Fitting an antibody to an acidic face of ferredoxin

The helical site on this 2Fe-2S ferredoxin is crowded with glutamate and aspartate, with amides and a few hydrophobic side chains between them. Carboxylates hold water tightly, so a binder that covers them has to repay the cost of displacing it.

The target sequence: MEKPKHHIFVSASFRLTGKQKGFCQGKDAAEIVQMIAEEIDNQGVSDEIMVSTTGCLNLCDQGPIVIVYPENVWYGGVTSEDAEDIVSAVLGGTVVERLVIT

The starting antibody Fv: VH: EVQLVESGGGLVKPGGSLRLSCAASGFTFSSRRMHWVRQTPEKRLEWVATILKSGSRTYFPDSVKGRFTISRDNAKNSLYLQMNSLRAEDTAVYYCARDGGASFGSYYYAMNVWGQGTTVTVSS VL: DIVMTQTPLSLSVTPGQPASISCKSSQRLISVLGNNRLNWYLQKPGQSPQLLIYYASNRFSGVPDRFSGSGSGTDFTLKISRVEAEDVGVYYCMQSVKRSRTFGGGTKVEIK

The predicted pose of the binder on its target:
């Protein structure tokens, strides 16, 4: 197996007070991973892009976090419906501006 | 009710250009990737173009790549197909189609809503 | 491109009798998550195509249960348990495992 050119990490990290924010659990991360994987296959780039889930990163109260390396792009508030835009941005060398966290 | 209505078809000479439009209603247009599919006089269905939700990426088969352009205006709920350097083999009924599945578990990468089509005839 | 081969090219069916249509692909239609991305469409006379089956076996909303899809990998079948007059038209399979969607050549179903 060769190393991918890009690696997308999906974190279910959120504040422990997620009840107030309606934060998703690991189930939402699994859904996001599945839809990103489906889109990678649909666009025919499974030899270039890998997607994985991570454990708790304790990073943000902005909902599910998606991180792209080597680009070091960080997204918050991600849903499974964003998979198309995220994969396309990786391939185009761009970012999904509406999702970027700073 | 979900509707797609194509327009802009007609008779054009080889080498000519034509612009097709597709008006969408009854759903959140900006949340769906869209396609053009054509049906030849022999009743074969051929995929012609795909555009992603934002319009950021487009895809074409080799048969039309470089001659056809797909675009969308999400504010006007409109999809377009610009056809240049038309050939006799481009004669077909052109359908716009909405990709299916908007949520986890029901996303099926299939064209689940089709318009009624607009006819393009390329002839001397 | 993935070549989709349908058989038969046409069939005539006595009302109330079953019908079966085969679709074979030149490559496997299984996505990385294990879904068979094979779809079936019906085009009734004078109408645009309509989706019948997605993911090889899932009936689309409003499709009667006399329609069923089966198969996996490269071999797929659409069955109509009891053909009715409204089922007349041309049936197409389509693969969506690759972004370059391809259709089968169609199967015309008529009533005798």
């Amino acid at each position: 197996m060769e190393k991918p050119k890009h690696h997308i990490f999906v974190s279910a990290s959120f504040r422990l007070t997620g009840k107030q924010k309606g934060f998703c659990q690991g189930k939402d991360a699994a859904e996001i991973v599945q839809m990103i994987a489906e889109e990678i296959d649909n666009q025919g780039v499974s030899d270039e892009i890998m997607v994985s889930t991570t454990g708790c990163l304790n990073l943000c109260d902005q909902g599910p976090i998606v991180i792209v390396y080597p680009e070091n792009v960080w997204y918050g508030g991600v849903t499974s419906e964003d998979a198309e835009d995220i994969v396309s941005a990786v391939l185009g060398g761009t970012v999904v501006e509406r999702l970027v966290i700073t | 009710e979900v509707q797609l209505v194509e327009s802009g078809g007609g008779l054009v000479k080889p080498g000519g250009s034509l612009r097709l439009s597709c008006a969408a209603s009854g759903f959140t247009f900006s949340s769906r990737r869209m396609h053009w599919v054509r049906q030849t006089p022999e009743k074969r269905l051929e995929w012609v173009a795909t555009i992603l939700k934002s319009g950021s990426r487009t895809y074409f088969p080799d048969s039309v790549k470089g001659r056809f352009t797909i675009s969308r205006d999400n504010a006007k709920n409109s999809l377009y197909l610009q056809m240049n350097s038309l050939r006799a083999e481009d004669t077909a009924v052109y359908y716009c189609a909405r990709d299916g599945g908007a949520s986890f578990g029901s996303y099926y990468y299939a064209m689940n809503v089709w318009g009624q089509g607009t006819t393009v005839t390329v002839s001397s | 491109d993935i070549v989709m081969t349908q058989t038969p090219l046409s069939l005539s069916v006595t009302p109330g009798q079953p019908a079966s249509i085969s679709c074979k692909s030149s490559q496997r239609l299984i996505s990385v998550l294990g879904n068979n991305r094979l779809n079936w469409y019906l085009q009734k006379p004078g109408q645009s195509p309509q989706l019948l089956i997605y993911y090889a076996s899932n009936r689309f909303s409003g499709v009667p249960d006399r329609f069923s899809g089966s198969g996996s990998g490269t071999d797929f079948t659409l069955k109509i348990s009891r053909v009715e007059a409204e089922d007349v038209g041309v049936y197409y399979c389509m693969q969506s495992v690759k972004r370059s969607r391809t259709f089968g050549g169609g199967t015309k179903v008529e009533i005798k």

All structures and binding outcomes here are predictions from modeled complexes, not measurements. Numbering is sequential along each chain. Each trial edits the best design so far, called the template, and is compared with it.

Does changing heavy-chain leucine 52 to glutamate, phenylalanine 104 to arginine and tyrosine 107 to arginine make a better or worse binder?

Result: A worse one, as predicted. In the template, heavy-chain Leu52 rests against target Glu84, heavy-chain Phe104 covers target Glu31, Gln34 and Met35, and heavy-chain Tyr107 has no steady contact. The variant cannot be placed reliably, so charge repulsion and lost packing are only plausible causes.

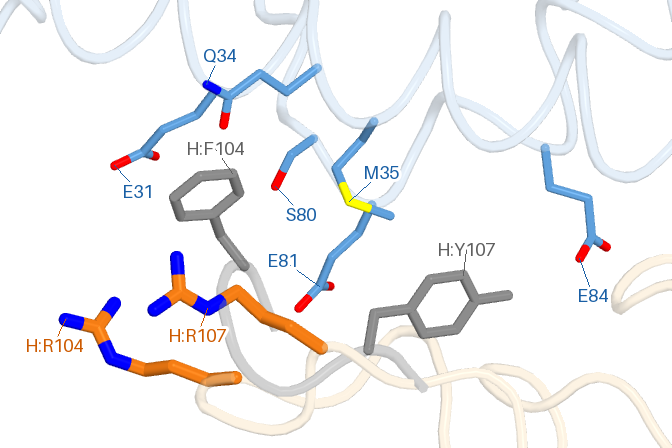
Heavy-chain phenylalanine 104 and tyrosine 107 (gray) to arginine (orange), overlaid on the template's pose near target Glu31, Met35 and Glu81 (blue). The close-ups each come from a single predicted structure, whose polar contacts are dashed; a bond that most other predictions lack is treated as absent in the text.

In which direction does changing heavy-chain serine 103 to asparagine, phenylalanine 104 to histidine and tyrosine 109 to asparagine push binding?

Result: Sharply downward in the model. Heavy-chain Ser103 only grazes target Glu81, but heavy-chain Tyr109 hydrogen-bonds to target Glu39 and lies against Glu38 and Asn42. The new pose is uncertain, though giving up large aromatic rings probably hurts.

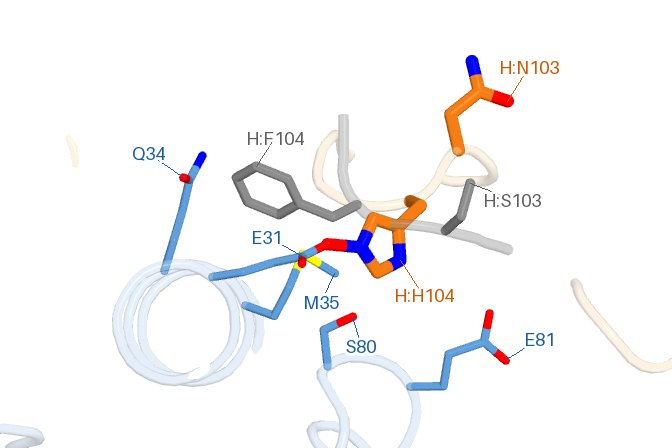
Heavy-chain phenylalanine 104 to histidine and serine 103 to asparagine, with target Gln34, Met35 and Glu81.

Should heavy-chain tyrosine 59 to asparagine be a priority?

Result: No, predicted binding falls. The tyrosine hydrogen-bonds to target Gln43. A shorter side chain may struggle to keep that bond in this template, but there is no dependable pose to check.

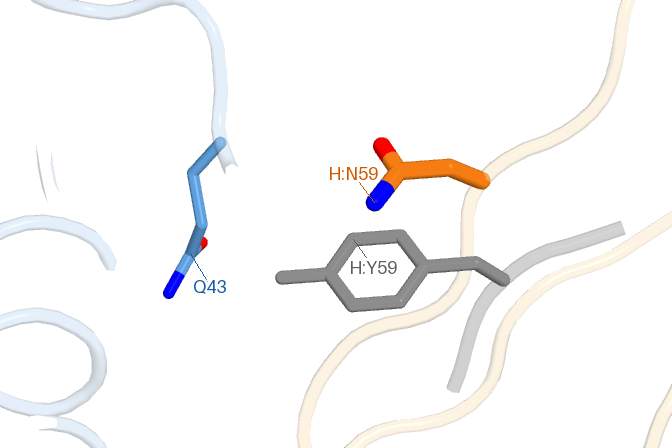
Heavy-chain tyrosine 59 to asparagine, with target Gln43.

Does light-chain lysine 98 to glycine improve affinity?

Result: Yes, predicted affinity improves, and the edit joins the template. In CDR-L3, lysine brushes target Asn42, while glycine brushes Asp41 and Asn42. Elsewhere, heavy-chain Ser103 settles against target Glu81. Dropping the side chain may ease the fit, though the local contacts explain little.

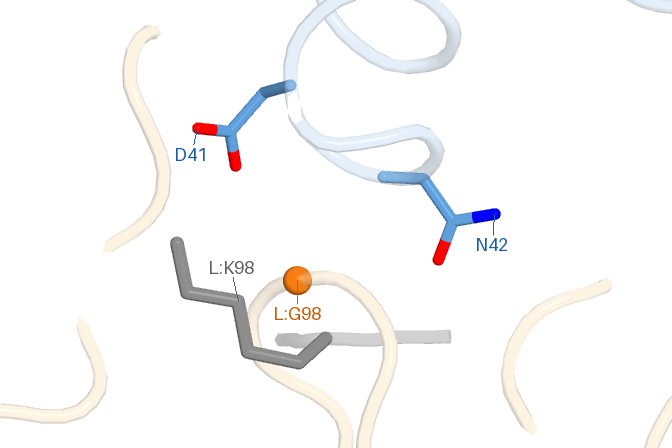
Light-chain lysine 98 to glycine, with target Asp41 and Asn42.

What is the net effect of heavy-chain arginine 33 to leucine?

Result: A net loss in modeled binding. This CDR-H1 arginine forms salt bridges with target Glu39 and Glu84, whereas leucine hardly reaches Asn42 and Glu84. The carboxylates probably miss their charged partner.

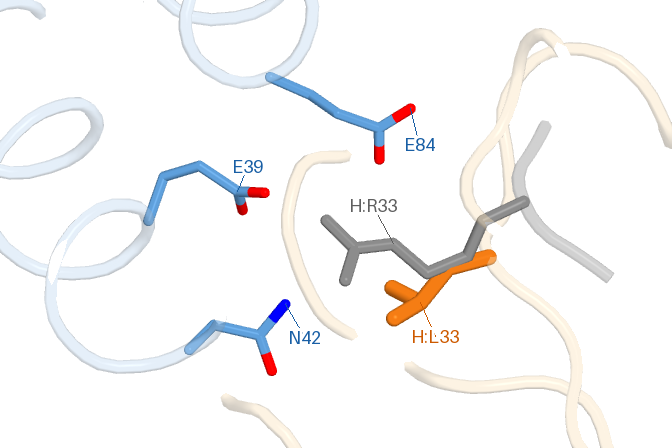
Heavy-chain arginine 33 to leucine, with target Glu39, Asn42 and Glu84.

Is there an affinity gain from heavy-chain serine 56 to leucine, alanine 102 to serine and tyrosine 108 to arginine?

Result: Yes, a large predicted gain, and all three edits carry forward. Heavy-chain Arg108 keeps the tyrosine's contact with target Met35 and adds a salt bridge to Glu38. Heavy-chain position 56 shifts a faint contact from target Ser88 to Thr94, and heavy-chain position 102 loosens against target Glu81. The salt bridge is an appealing explanation, but no edit is tested alone.

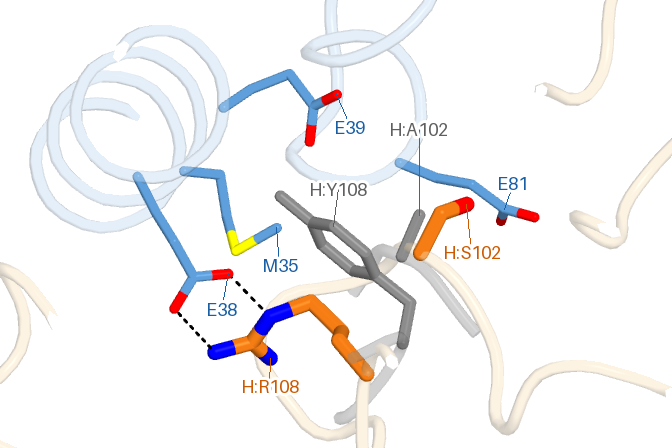
Heavy-chain tyrosine 108 to arginine and alanine 102 to serine, with target Met35, Glu38 and Glu81.

Is the binder better or worse with heavy-chain tyrosine 109 to threonine, plus light-chain leucine 33 to glutamine and glycine 98 to serine?

Result: Far worse, by prediction. The edits remove the heavy-chain ring that reaches target Glu39 and Asn42, and the light-chain leucine lying across target Gln34 and Glu38. Either loss could matter, and the variant finds no trustworthy pose.

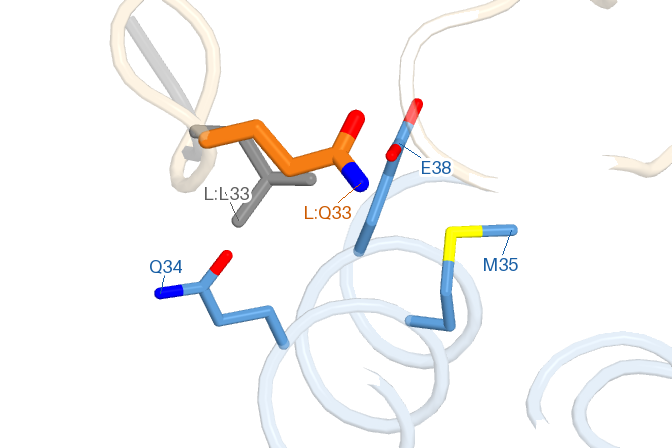
Light-chain leucine 33 to glutamine, with target Gln34, Met35 and Glu38.

Which way does binding move with heavy-chain serine 31 to tyrosine, plus light-chain serine 31 to leucine and glycine 98 to aspartate?

Result: Steeply downward in the model. The original residues only skim the target: the serines at Glu81 and Glu38 respectively, the glycine at Asp41 and Asn42. Extra bulk, or an acid beside target Asp41, may be responsible, but the pose is unresolved.

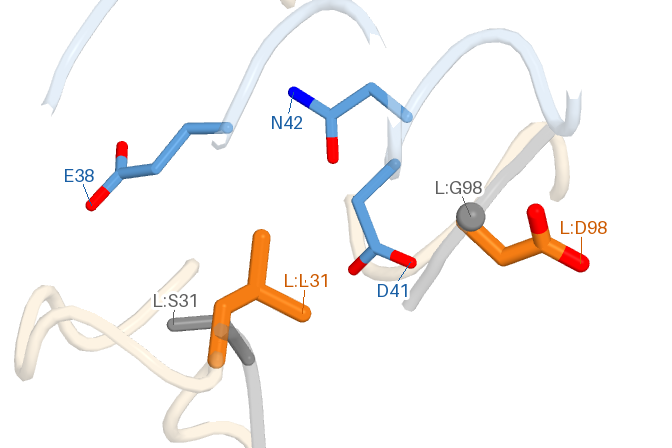
Light-chain serine 31 to leucine and glycine 98 to aspartate, with target Glu38, Asp41 and Asn42.

Does heavy-chain arginine 33 to lysine deserve priority?

Result: No, predicted binding falls a long way. In the current template, arginine both lies against target Glu84 and pairs with its charge. Lysine bridges to target Glu39 and Glu84, so the contacts do not readily explain the drop. Since leucine also loses, arginine's flat guanidinium group may matter beyond its charge.

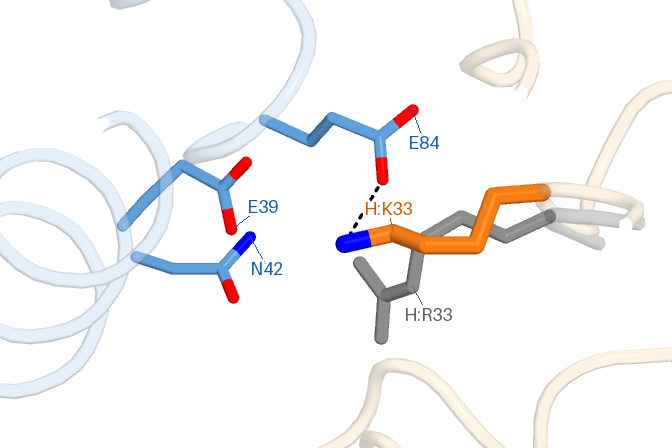
Heavy-chain arginine 33 to lysine, with target Glu39, Asn42 and Glu84.

Does affinity improve with heavy-chain tyrosine 109 to methionine, plus light-chain serine 31 to asparagine and valine 32 to arginine?

Result: No, computed affinity drops greatly. Light-chain Asn31 turns a faint contact with target Glu38 into a hydrogen bond, and light-chain Arg32 bridges to target Asp41, where valine simply rests. Methionine, however, loses the tyrosine's hold on target Glu39 and Asn42, which may outweigh those additions.

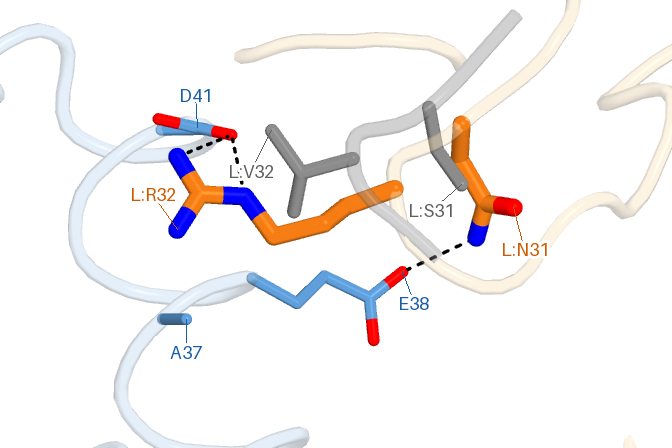
Light-chain valine 32 to arginine and serine 31 to asparagine, with target Ala37, Glu38 and Asp41.

On balance, what does heavy-chain lysine 53 to arginine do?

Result: It lowers predicted binding. Arginine keeps lysine's hydrogen bonds with target Glu81 and Glu84 and adds a salt bridge to Asp85. It also approaches target Arg98, so repulsion may cost more than the bridge earns.

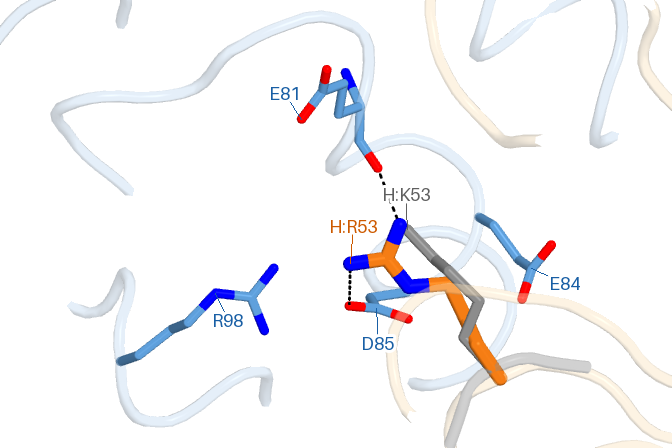
Heavy-chain lysine 53 to arginine, with target Glu81, Glu84, Asp85 and Arg98.

Is heavy-chain tyrosine 59 to asparagine a gain-of-affinity edit on the present template?

Result: Yes, predicted affinity improves, and the edit is kept. Asparagine preserves the hydrogen bond to target Gln43 without the ring's packing. Nearby, heavy-chain Lys53 gains a salt bridge to target Asp85, and heavy-chain Leu56 settles on target Ser88. The same edit loses on the starting design, so its value apparently depends on the intervening changes.

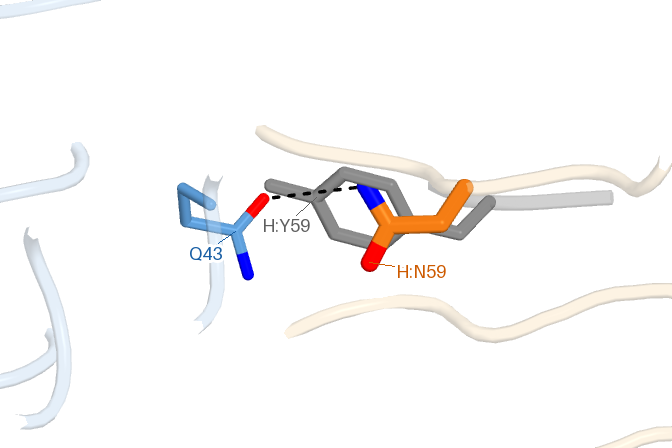
Heavy-chain tyrosine 59 to asparagine, with target Gln43.

Does light-chain valine 32 to histidine give a better or worse binder?

Result: A worse one in the model. Valine sits against target Glu38 and Asp41, and histidine forms hydrogen bonds with them. However, light-chain Arg37 loses its bond to target Asn42, and heavy-chain Leu56 its packing on target Ser88, suggesting that the larger residue disturbs the wider fit.

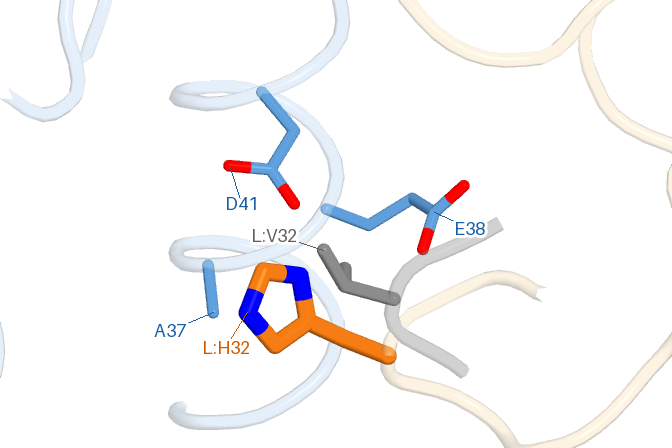
Light-chain valine 32 to histidine, with target Ala37, Glu38 and Asp41.

Where does binding go with heavy-chain arginine 108 to tyrosine, plus light-chain asparagine 35 to tyrosine and arginine 99 to threonine?

Result: Far downward, by prediction. Heavy-chain position 108 loses its contact with target Met35 and its salt bridge to Glu38. Light-chain Tyr35 meets target Glu38 more fully than asparagine does, and light-chain Thr99 retains arginine's contacts with target Asn42 and Gln43. That points toward the heavy-chain edit without isolating it.

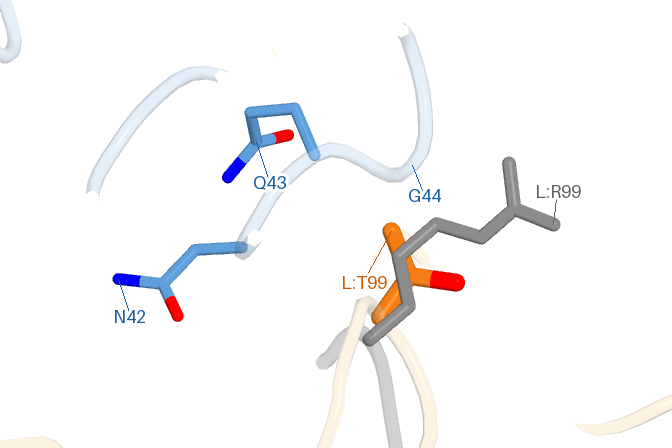
Light-chain arginine 99 to threonine, with target Asn42, Gln43 and Gly44.

Is heavy-chain tyrosine 109 to valine worth prioritizing?

Result: No, expected binding falls sharply. Here the tyrosine hydrogen-bonds to target Glu39 and Gln43 and leans on Asn42, while valine makes no lasting contact. This lone edit suggests that the CDR-H3 position needs tyrosine's reach and hydroxyl.

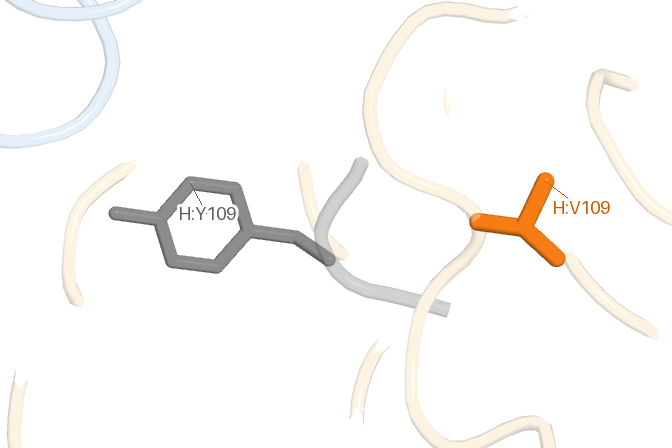
Heavy-chain tyrosine 109 to valine, with the template overlaid on the new pose and no target residue near enough to draw.

Is affinity improved by heavy-chain serine 102 to glutamate and tyrosine 109 to arginine, plus light-chain glycine 98 to leucine?

Result: No, predicted affinity drops steeply. The edits remove the tyrosine's hydrogen bonds, put an acid where serine skims target Glu81 and Glu84, and add bulk near target Asp41 and Asn42. With no reliable pose, each remains a possible cause.

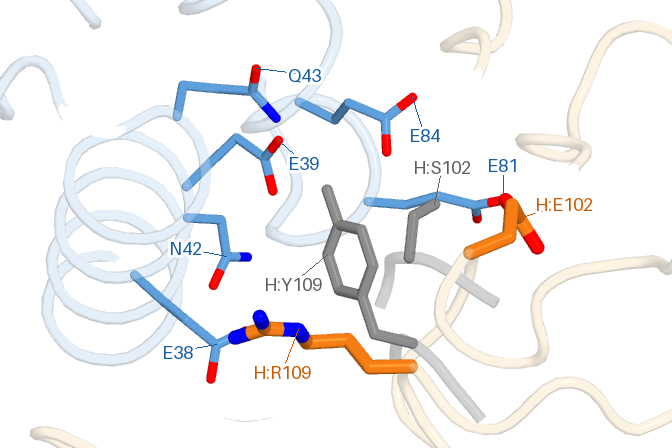
Heavy-chain tyrosine 109 to arginine and serine 102 to glutamate, overlaid on the template's pose near target Glu39, Asn42 and Glu81.

The best design combines light-chain Gly98 with heavy-chain Leu56, Asn59, Ser102 and Arg108. Its interface is modeled with confidence, and it is predicted to bind far better than the start.

Its sequence: VH: EVQLVESGGGLVKPGGSLRLSCAASGFTFSSRRMHWVRQTPEKRLEWVATILKSGLRTNFPDSVKGRFTISRDNAKNSLYLQMNSLRAEDTAVYYCARDGGSSFGSYRYAMNVWGQGTTVTVSS VL: DIVMTQTPLSLSVTPGQPASISCKSSQRLISVLGNNRLNWYLQKPGQSPQLLIYYASNRFSGVPDRFSGSGSGTDFTLKISRVEAEDVGVYYCMQSVGRSRTFGGGTKVEIK

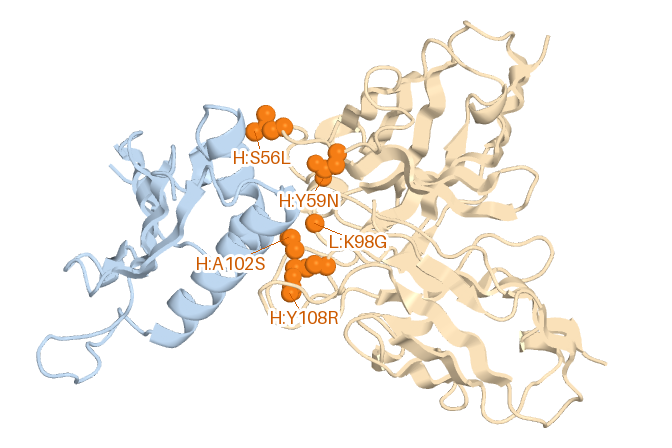
The final complex, with the target pale blue, the binder pale orange and side chains that differ from the start as orange spheres.

The predictions favor carefully placed positive charge on the heavy chain: Arg33 against target Glu84, Lys53 by target Asp85 and, on evidence from combined edits, Arg108 at target Glu38. They strongly favor heavy-chain Tyr109, which spans target Glu39, Asn42 and Gln43. Hydrophobic cover comes from heavy-chain Phe104 over target Met35, and from light-chain Val32 and Leu33 around target Glu38. Glycine suits light-chain position 98, and asparagine suits heavy-chain position 59 once the other edits are present.

They disfavor replacing heavy-chain Tyr109, treating arginine and lysine as interchangeable, crowding target Arg98 with positive charge and, more tentatively, placing acids beside the target's carboxylates. An added hydrogen bond or salt bridge is not enough to raise predicted affinity if the surrounding fit suffers.